# Editing a minibinder against a YwqK family antitoxin

The target is a YwqK family antitoxin from a Bacillaceae toxin-antitoxin system.

Target sequence: MEKNIFDKDYVVSKGTDFVEELWFSTHGDIVLDKPEEEGGKPFTGLVYELYNNGNLNYYANYVNGFIEGELIEFYKSGKLKAIKTLIHGQSNGQERRWHENGKKVLREIINLV

Starting binder sequence: MLEDYKFQYPIIPLADGEVMVFVLAINKNGKKASYNVTIKKEDLTSEMMEELKSLAIEEFSLQ

Predicted structure:
């Protein structure tokens, strides 16, 4: 089973920079296209943030203000860090993690020590 | 020092007793900076939240 992981150029070209363009609702659980007090509406689209060095921090698709699908996270170096699956912004328990050197974290094998 | 920042810090529940915390700091001019972390629920103390707010503020420094 292979997953398509977008690179920075694709994500930036298609997505919306959260820090520059988006807001949380007053309760903090819904992402809006402008401040709630200014009539912000729940945002739908690809969202990302960049680290201060310009590398991709994470990206995810939002639907009506909640993450729907995979949240893809990266280390500041640009290496893949984690893939978490969310439904209405809440984890369904599916998660994969990698060490910064690219090796997958195998929790059961690692934890047998 | 943290005198004029506003914060939003949504918490995403994860499996296995973890949470993902996004901390958004907003300065007087409406500029934003963000920091996120995944930690165990029990580690999200008031002291940790204050540290996370400080880390979000540090993202404003000359970057």
């Amino acid at each position: 089973m292979e997953k398509n992981i977008f690179d920075k150029d694709y994500v930036v070209s298609k997505g919306t920079d959260f820090v520059e363009e988006l807001w949380f609702s007053t309760h903090g659980d819904i992402v809006l296209d402008k401040p709630e007090e200014e009539g912000g509406k729940p945002f739908t689209g690809l969202v990302y943030e960049l680290y201060n060095n310009g590398n991709l921090n994470y990206y995810a698709n939002y639907v009506n203000g909640f993450i729907e699908g995979e949240l893809i996270e990266f280390y500041k170096s640009g290496k893949l860090k984690a893939i978490k699956t969310l439904i209405h912004g809440q984890s369904n328990g599916q998660e994969r993690r990698w060490h910064e050197n690219g090796k997958k974290v195998l929790r059961e094998i690692i934890n047998l020590v | 020092m943290l005198e004029d920042y506003k914060f939003q810090y949504p918490i995403i529940p994860l499996a296995d007793g973890e949470v993902m915390v996004f901390v958004l700091a907003i300065n007087k001019n409406g500029k934003k900076a963000s920091y996120n972390v995944t930690i165990k629920k029990e580690d999200l103390t008031s002291e940790m939240m204050e540290e996370l707010k400080s880390l979000a503020i540090e993202e404003f420094s000359l970057q």

All structures and effects on binding described here are computed predictions, not measurements.

## Trial 1: P10→N

Binder P10, in the first strand, rests against target F24 and G28. In the prediction, asparagine seems to help binding greatly, and the variant becomes the current lead. N10 keeps these contacts and adds a hydrogen bond to the G28 backbone. That bond may help, as may removing proline, which fits poorly in strands.

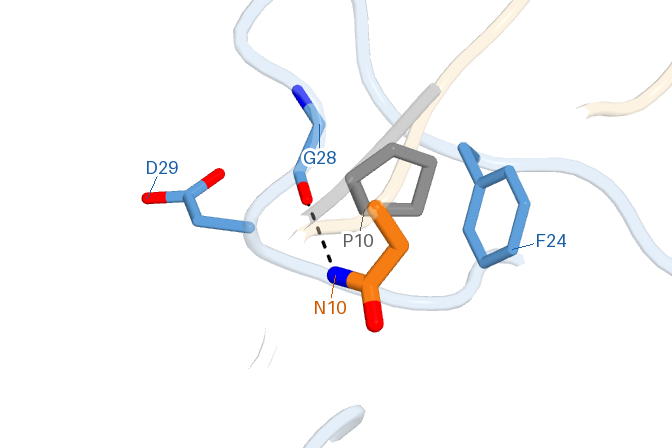
P10→N near target F24, G28 and D29, with the old side chain gray, the new one orange and target residues blue. The close-ups each come from a single predicted structure, whose polar contacts are dashed; a bond that most other predictions lack is treated as absent in the text.

## Trial 2: E18→S

Binder E18, in the second strand, forms a salt bridge with target R97, close to target E95. Modeling suggests that the binder loses affinity with serine. S18 makes no steady contact, probably being too short, and hydrogen bonds to target S91 and K84 disappear elsewhere.

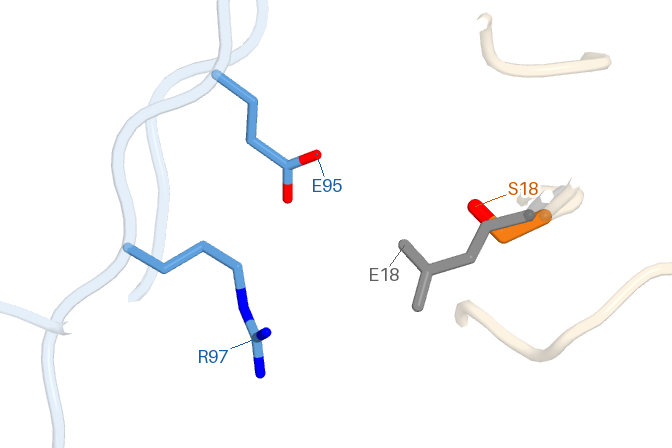
E18→S near target E95 and R97.

## Trial 3: G30→Q/K32→Y

In the binder's third strand, G30 has no steady partner, while K32 hydrogen-bonds to the backbone of target V19 and L22 and lies against V19 and W23. The variant is expected to bind far more weakly than the current lead. It cannot be placed reliably on the target, so contacts cannot show which edit is responsible.

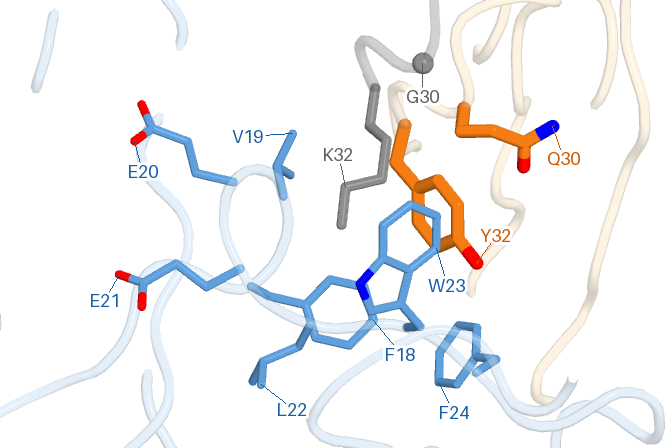
G30→Q/K32→Y with target residues F18 through F24.

## Trial 4: L24→A/L62→Q

Binder L24, in the second strand, meets target F18 and F24, and L62, in the binder's helix, meets target N52. These edits seem to hurt predicted binding. Q62 still reaches N52, but A24 loses F18, and binder N10 loses its hydrogen bond. Reduced hydrophobic packing is a plausible cause, though neither edit is isolated.

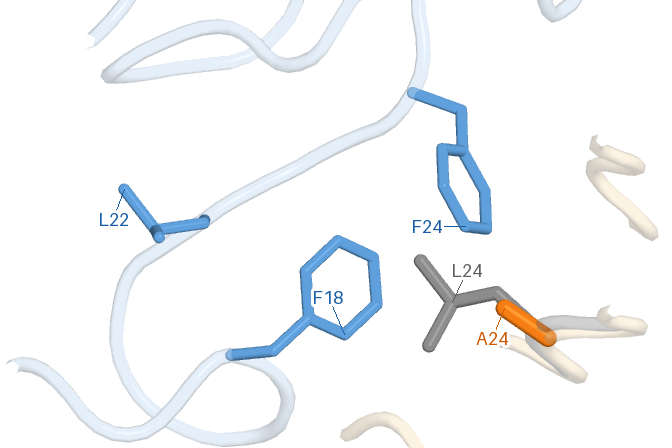
L24→A near target F18, L22 and F24.

## Trial 5: L24→I

Binder L24, against target F18 and F24, now becomes its isomer. Modeled affinity falls. I24 touches the same rings, so the contacts do not explain the loss; perhaps branching nearer the backbone spoils the fit.

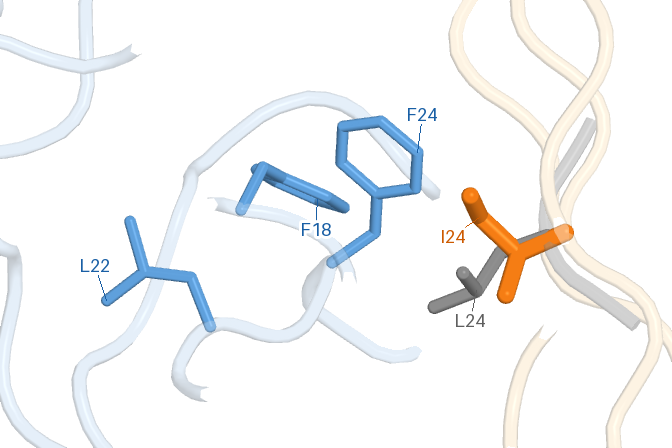
L24→I near target F18, L22 and F24.

## Trial 6: L14→Y/S34→E

Binder L14, in the first strand, lies against target K84 and S91, while binder S34, in the third, hydrogen-bonds to target E49. The variant is predicted to bind far more weakly than the current lead. Y14 keeps its neighbors, but E34 presses a negative charge against E49, and hydrogen bonds to target G28, S91 and N57 vanish. Repulsion is a likely cause, although tyrosine may contribute.

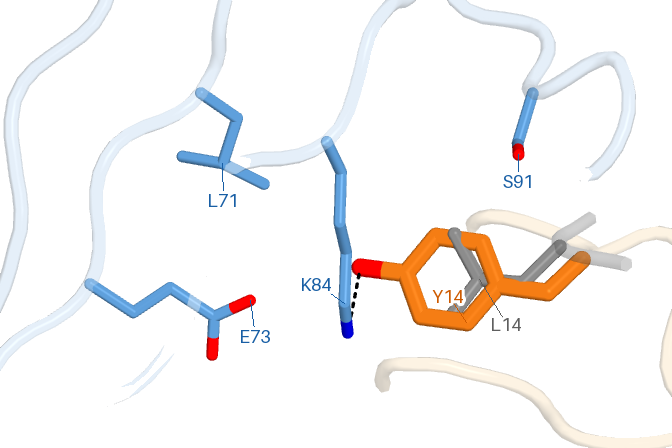
L14→Y near target L71, E73, K84 and S91.

## Trial 7: K32→R

Binder K32 donates hydrogen bonds to the backbone of target V19 and L22. Arginine seems to hurt computed binding. R32 keeps these bonds and adds one to the backbone of target E20, so lost contacts are not the reason. This site at the end of a target helix may suit lysine's compact amine better than a broad guanidinium group.

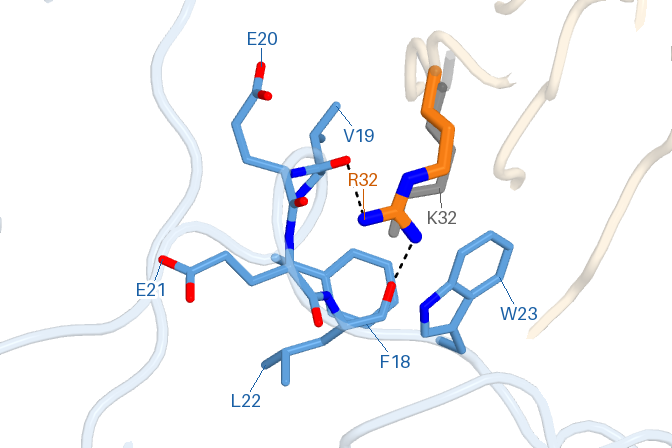
K32→R near target V19, E20, L22 and W23.

## Trial 8: S34→A

Binder S34 offers its hydroxyl to target E49. Modeling suggests that affinity is retained with alanine, and the current lead stays. A34 only grazes target V19 and E49, so the hydroxyl appears dispensable. Binder N10 also loses its bond to target G28, suggesting that this bond alone does not explain trial 1.

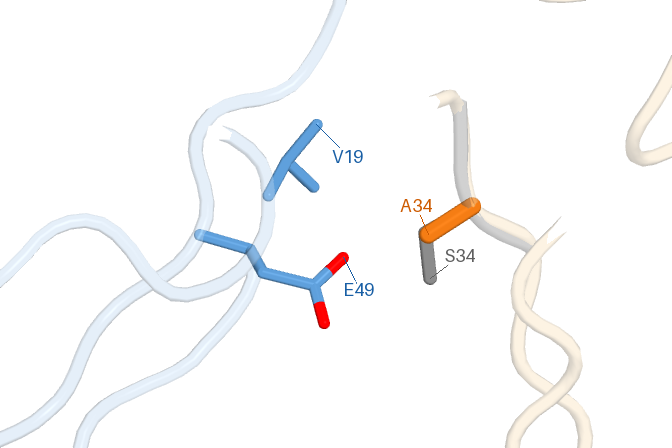
S34→A near target V19 and E49.

## Trial 9: N10→Q

Binder N10 touches target F24 and hydrogen-bonds to the backbone of target G28. The glutamine variant is expected to bind on par with the current lead and is not adopted. Q10 makes the same contacts, so the site apparently accommodates either amide length.

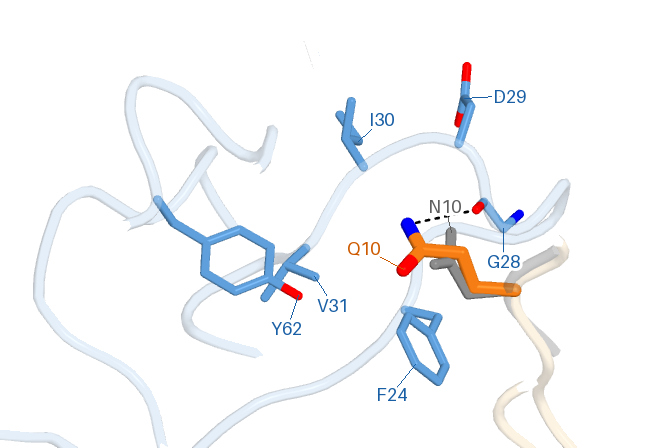
N10→Q near target F24, G28, D29 and Y62.

## Trial 10: P13→R/M20→H

Binder P13, in the first strand, touches target Q90 and shares a backbone hydrogen bond with target S91. Binder M20, in the second, meets target L71 and E73. Together the edits seem not to matter for predicted binding, and neither is kept. R13 merely brushes S91, and H20 skims target L71, E73 and K84. The original contacts may contribute little, or the edits may offset each other.

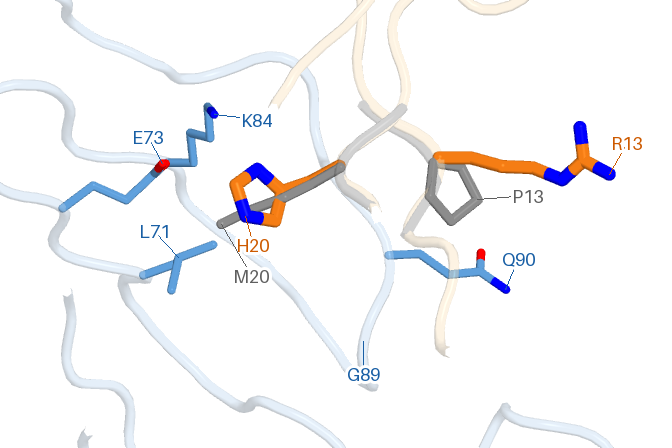
P13→R/M20→H near target L71, E73, K84 and Q90.

## Trial 11: K32→Y

Binder K32, bonded to the backbone of target V19 and L22, now changes to tyrosine alone. Modeling suggests a large loss of affinity. No reliable binding arrangement emerges, so this edit is enough to reproduce the result of trial 3. A bulky, neutral ring probably cannot replace an amine among backbone carbonyls.

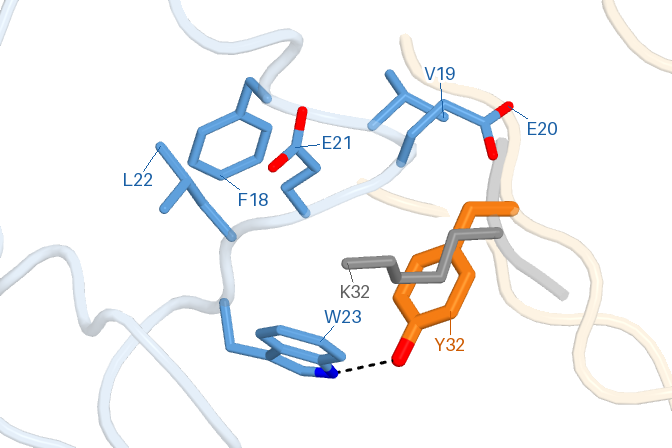
K32→Y with target residues F18 through W23.

## Trial 12: Y9→H/F22→M

Binder Y9, in the first strand, lightly touches target F24 and G28, while binder F22, in the second, sits against target F24 and Y58. The variant is predicted to bind more strongly and becomes the current lead, carrying both edits alongside N10.

H9 and M22 keep the same neighbors. Binder N36 switches its hydrogen bond from target N57 to E49, and binder N10 loses its bond to G28. Flexible methionine may settle better against the aromatic rings, but neither edit can be credited alone.

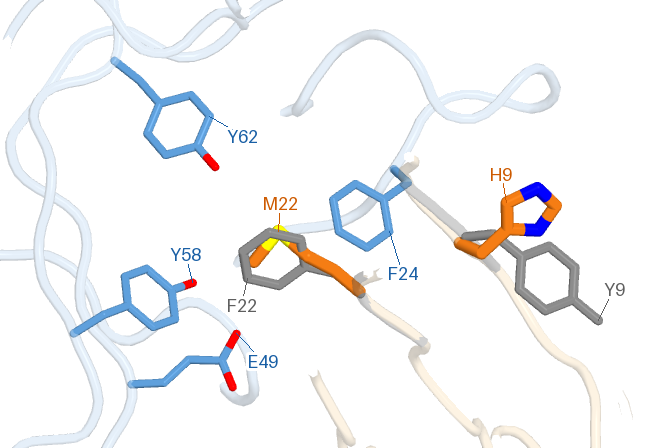
Y9→H/F22→M near target F24, E49, Y58 and Y62.

## Trial 13: E18→D/I26→Y

In the binder's second strand, E18 pairs with target R97 and I26 grazes target W23. The edits seem to hurt predicted binding severely. Y26 lies more fully against W23, but D18 has no steady contact. As with serine, a shorter side chain loses the salt bridge, suggesting that reach matters, although tyrosine may share the blame.

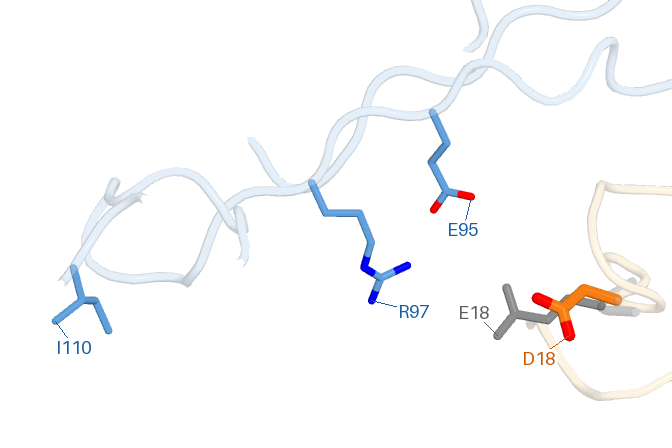
E18→D near target E95, R97 and I110.

## Trial 14: D16→M/I26→G

Binder D16, in a loop, forms a salt bridge with target R107 near target E95, and binder I26 skims target W23. Modeling suggests that the edited binder loses affinity. M16 makes only glancing contacts, and G26 makes no steady ones. Either the missing salt bridge or a strand loosened by glycine could be responsible.

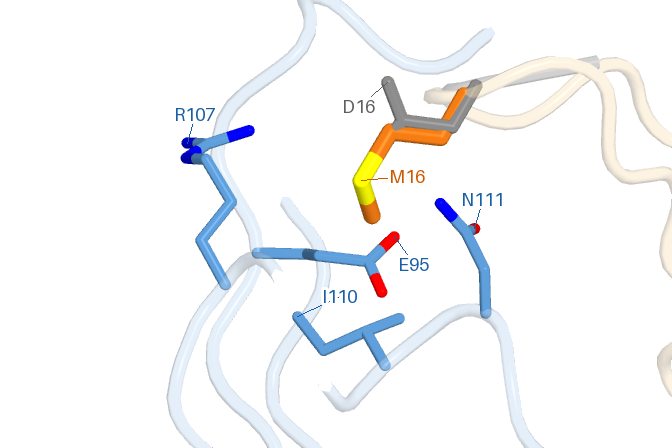
D16→M near target E95, R107, I110 and N111.

## Trial 15: A33→L

Binder A33, in the third strand, makes marginal contact with target V19. The leucine variant is expected to bind far more weakly than the current lead. L33 still only brushes V19, while binder L62 loses its contact with target N52. These changes hardly explain so large a loss; the added bulk may displace the binder's own helix.

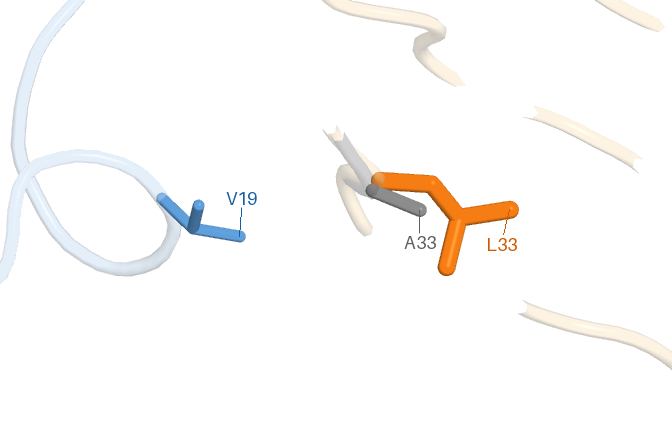
A33→L near target V19.

## Trial 16: L24→I

Binder L24 still meets target F18 and F24, now with H9 and M22 present in the binder. Isoleucine again seems to hurt predicted binding. Its partners are unchanged, and the repeated result supports a preference for leucine's shape.

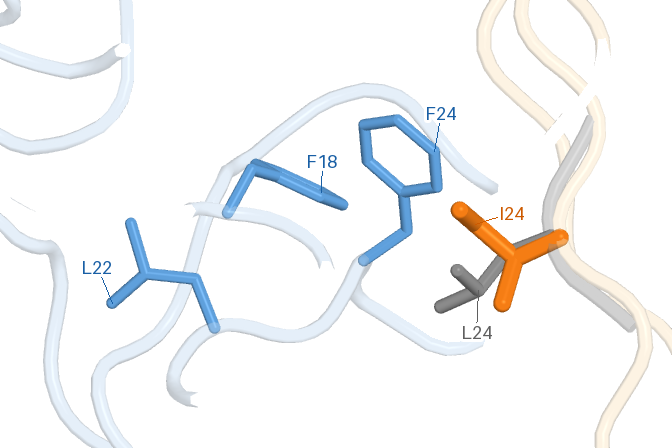
L24→I near target F18, L22 and F24.

## Trial 17: E59→L

Binder E59, in the helix, only just reaches target N52 in the current lead. With leucine, modeled affinity drops. L59 touches N52 just as lightly, leaving no clear explanation, though a polar side chain may better suit this neighbor.

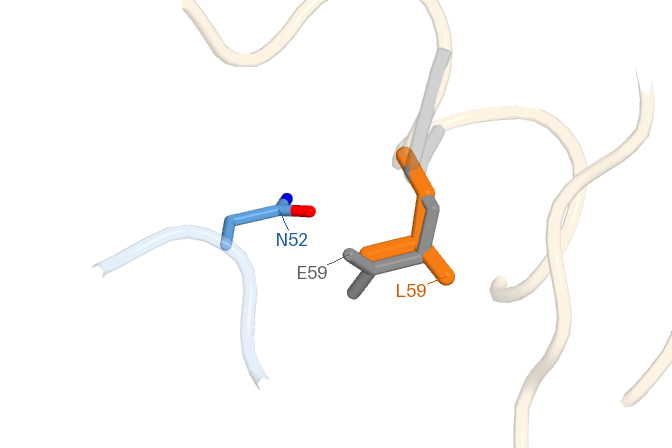
E59→L near target N52.

## Trial 18: I11→V/K32→A

Binder I11, in the first strand, grazes target G28, while binder K32 bonds to the backbone of target V19 and L22. The variant is predicted to bind far more weakly than the current lead. V11 has no steady contact, A32 retains only packing against V19, and binder L24 shifts from target F24 to V19. Losing lysine's hydrogen bonds probably dominates, though alanine is not tested alone.

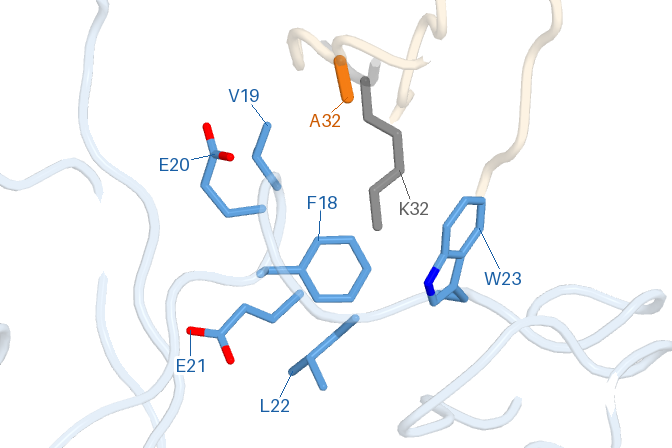
K32→A near target V19, L22 and W23.

## Trial 19: A15→L/K32→R

Binder A15, in the first strand, sits against target G93, and binder K32 engages target V19, L22 and W23. This pair seems to hurt computed binding greatly. L15 spreads onto target S91 and E95, R32 again adds target E20, and binder L24 loses target F24. Arginine was unfavorable alone in trial 7, and crowding by leucine may add to the cost.

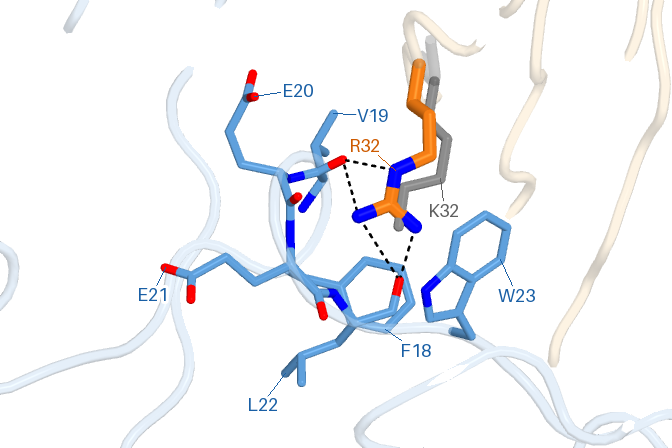
K32→R near target V19, E20, L22 and W23.

## The final design: Y9→H/P10→N/F22→M

The best design carries the edits from trials 1 and 12 and is predicted to bind far better than the starting binder, with a confidently modeled interface.

Final binder sequence: MLEDYKFQHNIIPLADGEVMVMVLAINKNGKKASYNVTIKKEDLTSEMMEELKSLAIEEFSLQ

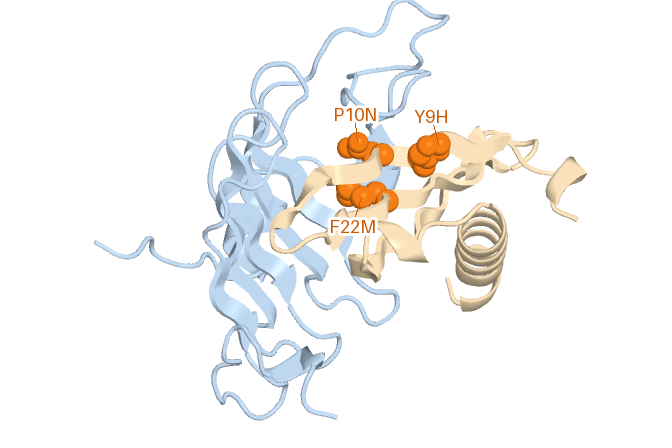
The final complex, with the target pale blue, the binder pale orange and the side chains changed by Y9→H/P10→N/F22→M as orange spheres.

## What this target wants from a binder

The predictions favor lysine at binder position 32, where it bonds to the backbone of target V19 and L22. Every variant replacing it fares worse, even when arginine adds contacts. Against the target's aromatic patch of F18, F24 and Y58, they favor binder L24 over isoleucine, and binder M22 together with H9. At position 10, beside target F24 and G28, asparagine is much preferred to proline, and glutamine does about as well.

On the charged side, the predictions favor a glutamate at binder position 18, long enough to reach target R97, and more tentatively an aspartate at 16 for target R107. Position 34 accepts serine or alanine, but an acid there, facing target E49, is probably best avoided. Leucine is disfavored at binder positions 33 and 59, although both scarcely touch the target. Overall, side-chain shape and reach appear to matter more for predicted binding than simply adding contacts.